The binder covers a patch of mixed chemistry on a carboxypeptidase regulatory-like domain-containing protein from Planctomycetota. A short strand lies between loops that carry acidic residues, and beside it runs a hydrophobic stretch of leucine, methionine and phenylalanine. Every structure and outcome here comes from computation, and no affinity has been measured.

Target: MPLRKLFFVTLLFVTLNGCSSRNPDWKETIPVTGVIHVDGEPAEGIHIKFHPKEGVDTDQTTETKAISDAEGKFTASTYELNDGAPVGEYTLTFEWLKLNPVSMQFGDDQLRGKYSKPDKSEHSVTVASGTPVDIGTIELKGKK

Starting nanobody: EVQLVESGGGLVQAGGSLRLSCVASGIAFSPGLNAWYRQPPGNERDWVATIYFSSTYYADSVKGRFTVSRDNAKNTLYLQMNSLEPEDTATYYCWDYFFAIWGQGTLVTVSS

In silico complex, binder last:
Amino acid sequence: MPLRKLFFVTLLFVTLNGCSSRNPDWKETIPVTGVIHVDGEPAEGIHIKFHPKEGVDTDQTTETKAISDAEGKFTASTYELNDGAPVGEYTLTFEWLKLNPVSMQFGDDQLRGKYSKPDKSEHSVTVASGTPVDIGTIELKGKK
Amino acid sequence: EVQLVESGGGLVQAGGSLRLSCVASGIAFSPGLNAWYRQPPGNERDWVATIYFSSTYYADSVKGRFTVSRDNAKNTLYLQMNSLEPEDTATYYCWDYFFAIWGQGTLVTVSS
């Protein structure tokens, strides 16, 4: 009786582990989420970049980024949407960009570069294997 | 893998309607910036419509006739094309800003 149940559980566990068809050359990525407020309100269209503190991996260069939605929510993406960030430590930068939809170009940062310099950033995140990250609410100031 | 796949093209008589779909895999269209472009035979690719969060934008040549929309639950971008004219004949492409990728295109032919 117990042996038959153990076999069925083992089969289900193997099936669940086989669901991903990620490119084998990709680094492992860990989910990272957060919320952006500007002047106490959810901010839509904040471009978030994740800058590795250890520098760029020139052998497997990656770019991890996100854009906040209407509720100010963002999820990091590296190789595919919402797949997270590689393991590591990052400083975060923020730009609030207005889109010209005809030219498909963004205008000047509405935050005037206040949060766009990685060496000046007070915002960081540590991403560890097996531990999804919720940064929580990041409060930015839009008025001087 | 991140892919965009357009569908819904075909042959239609002038004055008719078509609904194009663009299904994304490996990405979601929210809160993304997505657009439709078209390339008439032997011509350059032209912008048609853009959706950016809740805002929509249209080229003058399609304004009032075409509607872009997005269903985030189905991960699908749509282009509703009404009152089609022979000048609307083109291969229609879906585009995603975030990953800078194009779909494969779907051919629309409008006969007189």
């Amino acid at each position: 009786m117990p042996l038959r149940k153990l076999f069925f559980v083992t089969l289900l566990f193997v099936t669940l582990n086989g669901c991903s068809s990620r490119n084998p050359d990709w680094k492992e990525t860990i989910p990272v989420t957060g919320v952006i407020h500007v002047d106490g309100e959810p901010a839509e269209g904040i471009h978030i970049k994740f800058h590795p503190k250890e520098g760029v991996d020139t052998d497997q260069t990656t770019e991890t980024k996100a854009i906040s939605d209407a509720e100010g929510k963002f999820t990091a993406s590296t190789y595919e949407l919402n797949d997270g960030a590689p393991v590591g430590e990052y400083t975060l930068t923020f730009e609030w960009l207005k889109l010209n939809p005809v030219s498909m170009q963004f205008g000047d940062d509405q935050l005037r570069g206040k949060y766009s310099k990685p060496d000046k950033s007070e915002h960081s995140v540590t991403v560890a294997s097996g531990t999804p990250v919720d940064i929580g609410t990041i409060e930015l100031k839009g008025k001087k | 893998e991140v892919q965009l796949v357009e569908s819904g093209g075909g042959l239609v008589q002038a004055g008719g309607s078509l609904r194009l779909s663009c299904v994304a895999s490996g990405i979601a269209f929210s809160p993304g910036l997505n657009a439709w472009y078209r390339q008439p035979p032997g011509n350059e690719r032209d912008w048609v419509a853009t959706i950016y969060f809740s805002s929509t934008y249209y080229a003058d040549s399609v304004k009032g006739r075409f509607t872009v929309s997005r269903d985030n639950a189905k991960n699908t971008l749509y282009l509703q094309m009404n009152s089609l004219e022979p000048e609307d004949t083109a291969t229609y492409y879906c585009w995603d800003y975030f990953f800078a990728i194009w779909g494969q295109g779907t051919l629309v032919t409008v006969s007189s």

Numbering is sequential along each chain and follows no antibody scheme. The binder's CDR1 and CDR2 reach the hydrophobic stretch and the region around target D69, while CDR3 extends from the strand at target K65 to the loop at target L81. Each variant is compared with its parent, the best design so far.

## Variant 1: S30A, P31L, S55N

In CDR1, P31 rests against target D69. Neither S30 nor the CDR2 residue S55 has a lasting contact. The combination is predicted to be neutral, and the parent stays. The binder shifts so that L31 meets target L81 and A30 grazes it, while binder F99 loses target E80 and L81. One hydrophobic contact may simply substitute for another.

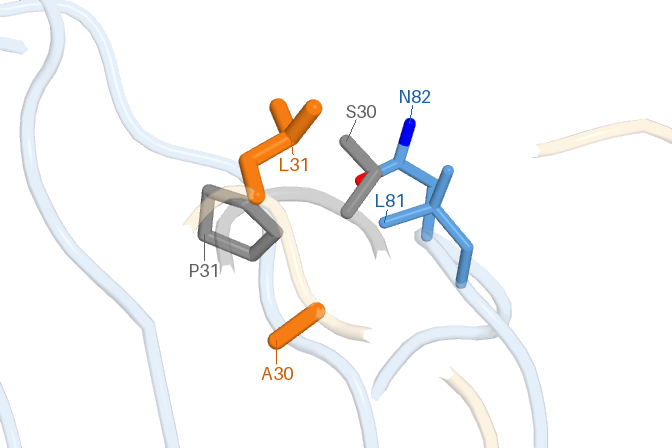
P31L and S30A near target L81 and N82, with old side chains gray, new ones orange and target residues blue. Only one of the repeated predictions is pictured each time, with dashes for its possible hydrogen bonds; the text counts only contacts that most of the models share.

## Variant 2: Y97R

Y97, in CDR3, lies against target F106. The arginine variant underperforms in silico and is dropped. No reliable binding mode emerges, though a long cationic side chain plausibly suits this largely hydrophobic spot poorly.

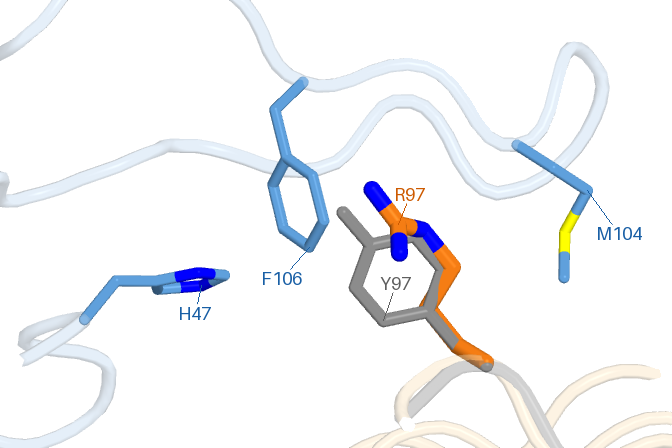
Y97R with target H47, M104 and F106.

## Variant 3: S30G, P31D, Y97E

S30 again has no partner, P31 touches target D69, and Y97 touches target F106. This variant is predicted to bind far more tightly and becomes the parent. G30 brushes target L81, D31 has no stable contact, and E97 still reaches target F106. Binder Y52 gains target F106, and binder Y57 gains target L99 and M104. CDR2 appears to settle onto the hydrophobic stretch, but this variant alone cannot credit any one replacement.

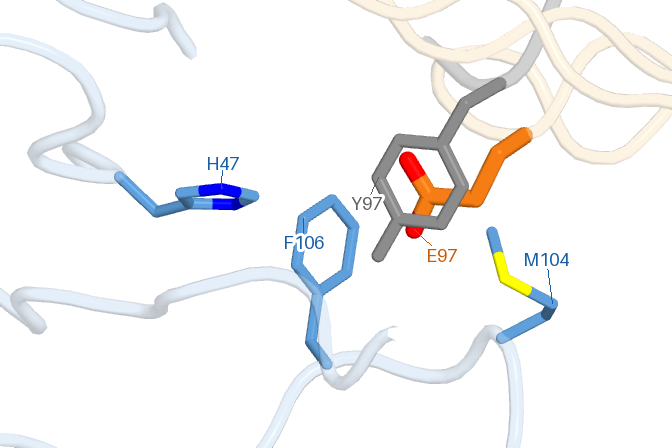
Y97E with target H47, M104 and F106.

## Variant 4: A28L, Y52F, Y57W

A28, in CDR1, just reaches target L81. In CDR2, Y52 contacts target L99 and F106, and Y57 contacts target L99 and M104. The result is a much poorer predicted binder, and the parent stays. W57 keeps the old partners, but F52 disengages. In the shifted pose, L28 touches target E80 and makes a backbone hydrogen bond to target K65, while binder F98 loses its own bond to that residue. The new contacts apparently cannot make up for the displaced ones.

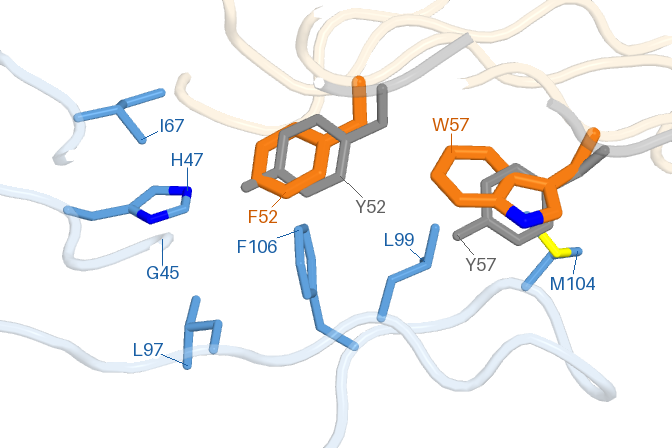
Y52F and Y57W with target H47, I67, L99, M104 and F106.

## Variant 5: A28G, G30P, E97Y

A28 and G30 both skim target L81, and E97 contacts target F106. The variant is expected to be a weaker binder and is set aside. P30 now sits against target L81, and Y97 spreads across target H47, I67 and F106. These added contacts do not explain the decline.

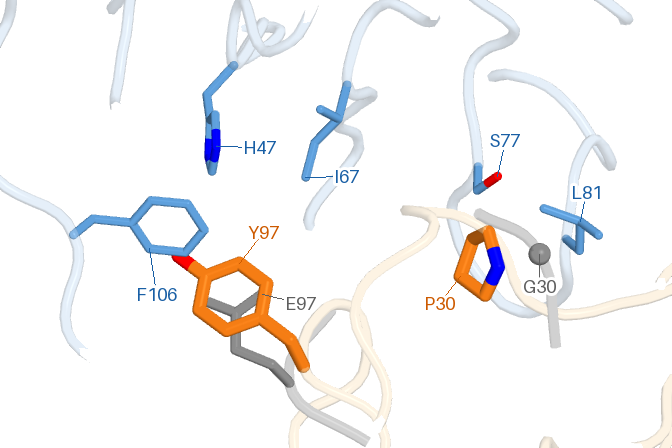
E97Y and G30P with target H47, I67, L81 and F106.

## Variant 6: L33F

L33, in CDR1, nestles against target L99 and F106. Phenylalanine is predicted to be deleterious in this parent and is not kept. F33 retains only target L99, and binder E97 also loses target F106. The larger ring seems to disturb the fit around that residue.

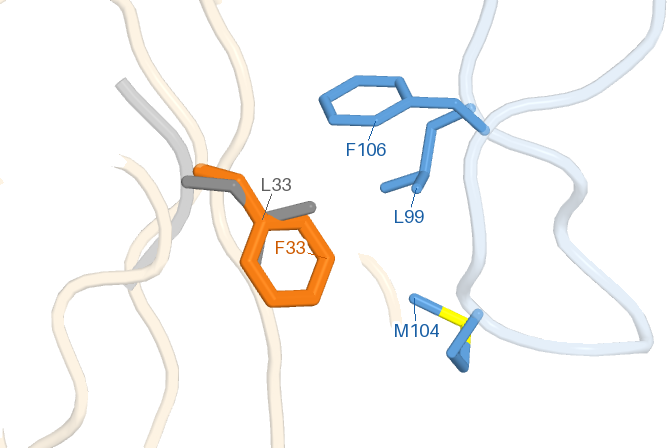
L33F with target L99, M104 and F106.

## Variant 7: S55N

S55 has no persistent partner on the target. Predicted binding is essentially unchanged, so the parent stays. N55 makes no contact either, as suits a polar position outside the interface.

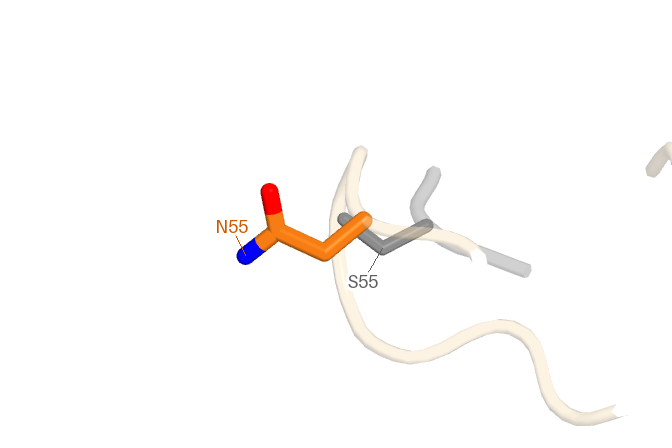
S55N, with no target residue close enough to draw.

## Variant 8: Y52Q, F53L, Y57F

All three positions are CDR2 aromatics. Y52 touches target L99 and F106, F53 covers target E44, I67 and D69, and Y57 meets target L99 and M104. The variant underperforms badly in silico and is discarded. It has no dependable pose. Removing two rings and a hydroxyl probably strips away too much contact surface, though the effects cannot be separated.

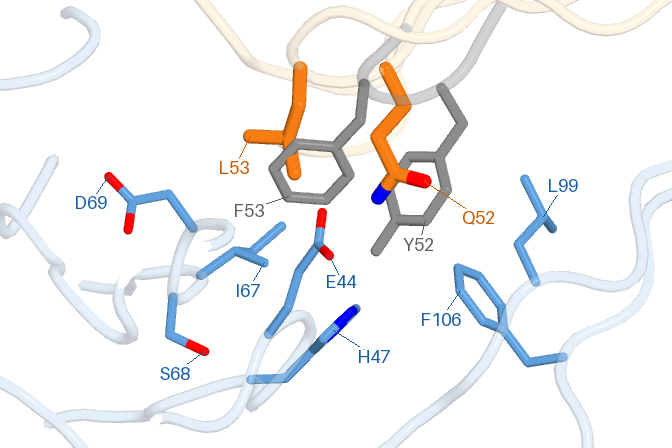
F53L and Y52Q with target E44, I67, D69, L99 and F106.

## Variant 9: F53Y

F53 lies across target I67 and the acidic E44 and D69. Adding a single hydroxyl is predicted to be strongly deleterious, and phenylalanine stays. The modelled placement becomes uncertain. There may be no room at the ring's tip, or the hydroxyl may be buried without a suitable partner.

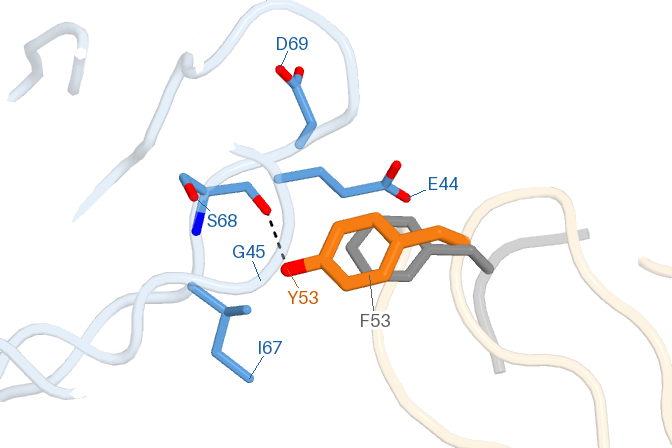
F53Y with target E44, G45, I67, S68 and D69.

## Variant 10: G30L

G30 makes only glancing contact with target L81. The leucine variant is predicted to bind more weakly and is dropped. The binder moves, and L30 takes up target K65, A66 and I67. Binder F98 loses target A66 and S77, and binder F53 loses target E44. Leucine appears to compete for the surface that F98 already fills.

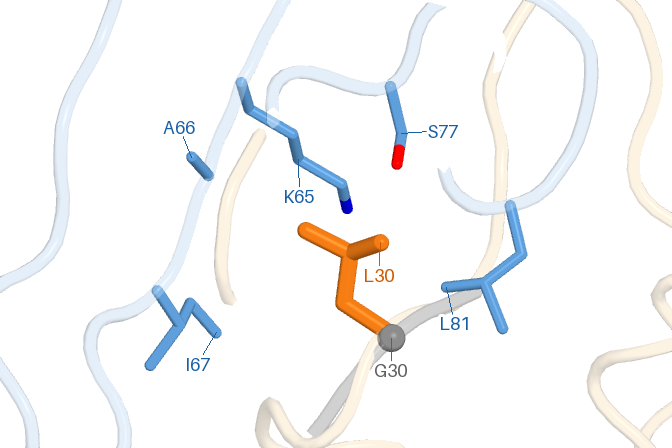
G30L with target K65, A66, I67, S77 and L81.

## Variant 11: E97Y

E97 sits against target F106. Restoring the starting tyrosine on its own gives a far poorer predicted binder, so glutamate stays. Y97 still touches target F106, but binder Y57 loses target L99 and M104, contacts that arrive with variant 3. This isolates E97 as important in this parent, perhaps because a slimmer side chain lets CDR2 seat properly. Slimness is probably only part of it, since arginine fares poorly in the starting design.

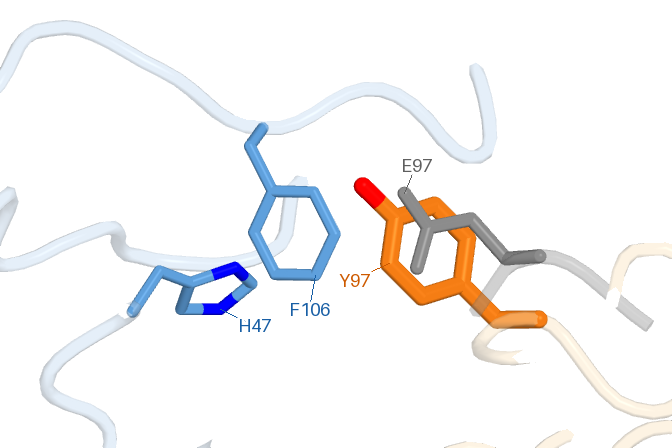
E97Y with target H47 and F106.

## Variant 12: N34L

N34, at the end of CDR1, has no regular contact with the target. Leucine is predicted to be beneficial, and this variant becomes the parent. L34 does not engage the target either, and binder F53 loses target D69. The contacts offer no explanation, although better packing within the nanobody could steady the loop.

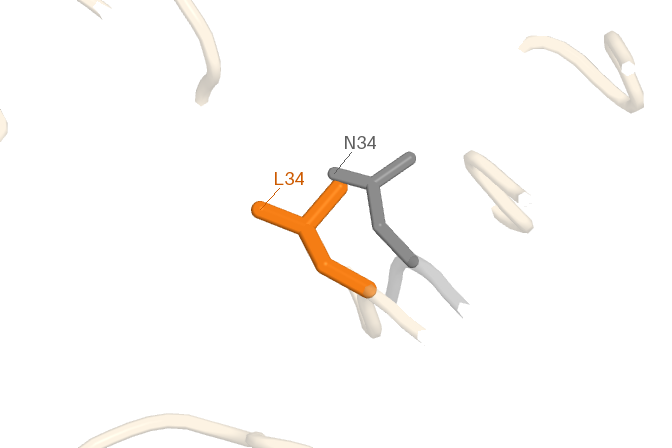
N34L, with no target residue close enough to draw.

## Variant 13: Y52Q, E97Q, F99V

In this parent, Y52 hydrogen-bonds to target H47 and touches target L99 and F106. E97 also meets target F106, and F99, in CDR3, leans on target E80 and L81. The variant is expected to be a much weaker binder and is not kept. No trustworthy complex is obtained. Two rings and a charge disappear together, so any of them could matter.

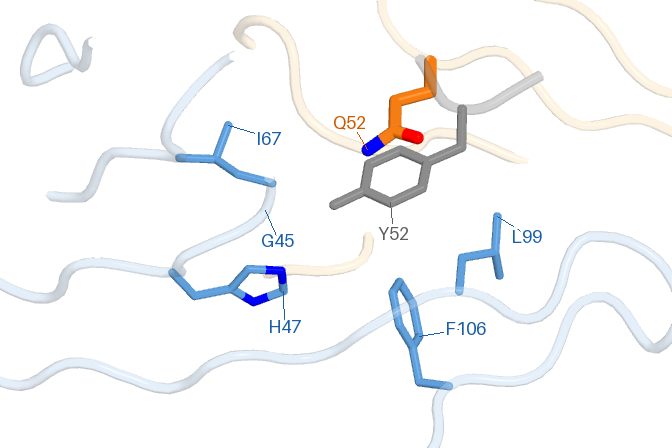
Y52Q with target G45, H47, I67, L99 and F106.

## Variant 14: F29H, G30L, F98V

F29 and G30, in CDR1, lightly touch target L81. F98 covers target K65, A66, I67 and S77 and makes a backbone hydrogen bond to target K65. Predicted binding is far weaker, and the parent stays. The pose is unresolved. Valine probably cannot span the surface that phenylalanine covers, but G30L is already unfavorable alone and F29H may contribute.

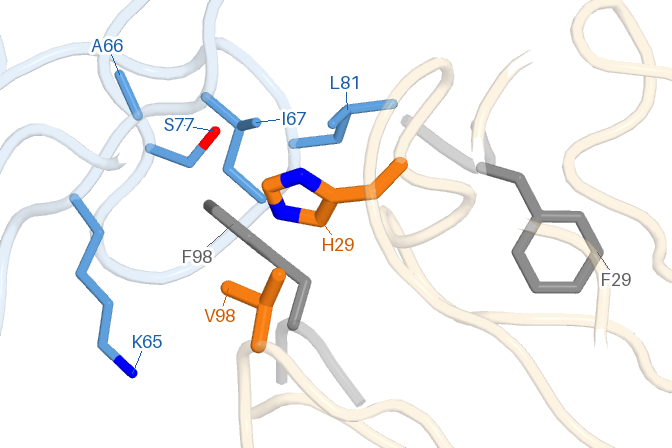
F98V and F29H with target K65, A66, I67, S77 and L81.

## Variant 15: F98P

F98 holds the target strand through both its ring and its backbone hydrogen bond to target K65. Proline is predicted to be severely deleterious and is rejected. P98 only grazes target K65 and the binder slides, with F53 losing target E44 and F99 trading target E80 for E63. Proline lacks both an aromatic ring and a backbone NH, and it constrains the loop, which likely removes an anchor.

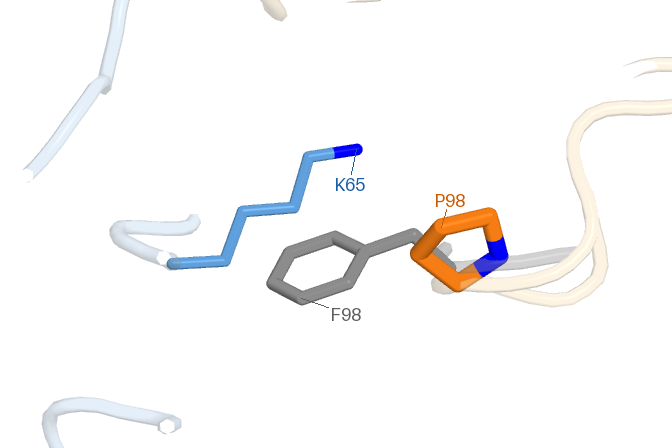
F98P with target K65.

## Variant 16: L33F

L33 contacts target L99 and F106, as in variant 6, but its neighbor is now L34. The variant outperforms its parent in silico and is carried forward. F33 keeps both partners. Binder D31 gains target I67 and is no longer close to the like charge of target D69, although binder Y52 loses its hydrogen bond to target H47. The parents of the two L33F variants differ only at position 34, so leucine there probably helps the ring fit.

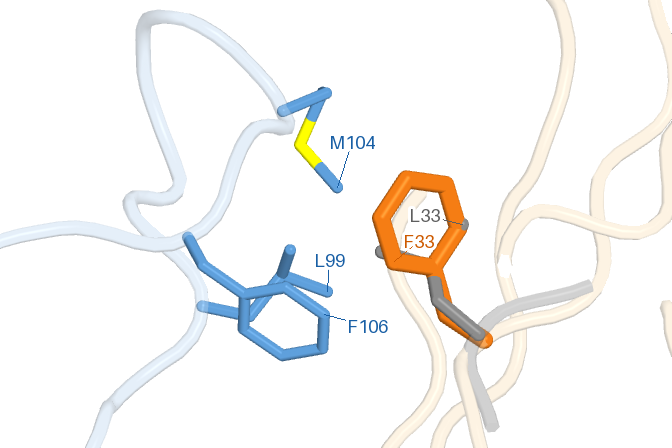
L33F with target L99, M104 and F106.

## Variant 17: Y57K

Y57 lies over target L99, P101 and M104. With lysine, the design is predicted to bind much more weakly, so tyrosine stays. No convincing pose remains. A flexible, charged side chain is probably a poor substitute for a flat ring on three nonpolar residues.

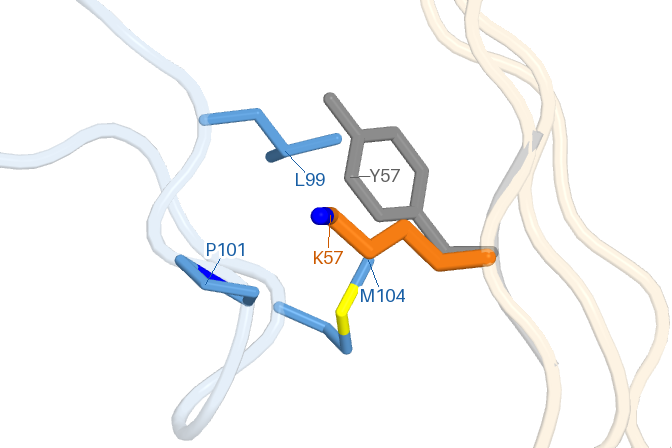
Y57K with target L99, P101 and M104.

## The resulting design

The best design is variant 16, which carries S30G, P31D, L33F, N34L and Y97E. It is a far better predicted binder than the start, with a confidently modelled interface.

Final nanobody: EVQLVESGGGLVQAGGSLRLSCVASGIAFGDGFLAWYRQPPGNERDWVATIYFSSTYYADSVKGRFTVSRDNAKNTLYLQMNSLEPEDTATYYCWDEFFAIWGQGTLVTVSS

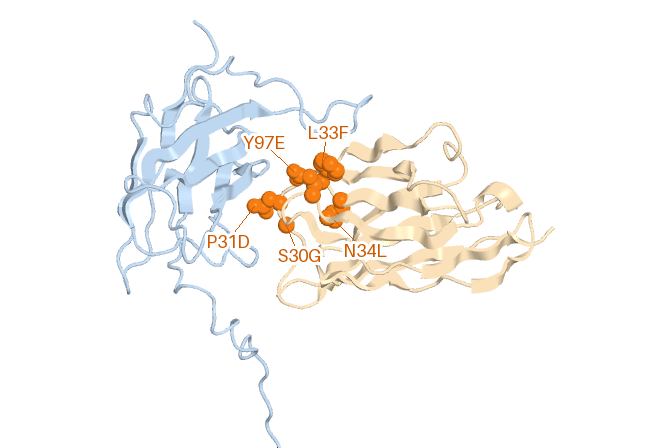
The final complex, with the target pale blue, the binder pale orange and side chains that differ from the start as orange spheres.

## What this target wants

The predictions favor aromatic cover for the hydrophobic stretch at target L99, P101, M104 and F106, supplied by binder F33, Y52 and Y57, with framework W47 and CDR2 T50 also meeting target M104. Along the strand they favor phenylalanine at binder 98, with its backbone bond to target K65, and phenylalanine at binder 53, against target E44, G45 and I67. Binder F99 covers target E80 and L81, though its contribution is never isolated.

Around these rings, the predictions prefer glutamate to tyrosine at binder 97, glycine to leucine at 30, and leucine to asparagine at 34. F33 helps only with L34 beside it, and position 55 accepts either serine or asparagine. They disfavor positive charge at binder 57 or 97, a hydroxyl on ring 53, proline at 98, and added bulk in CDR1 that displaces F98 from the strand.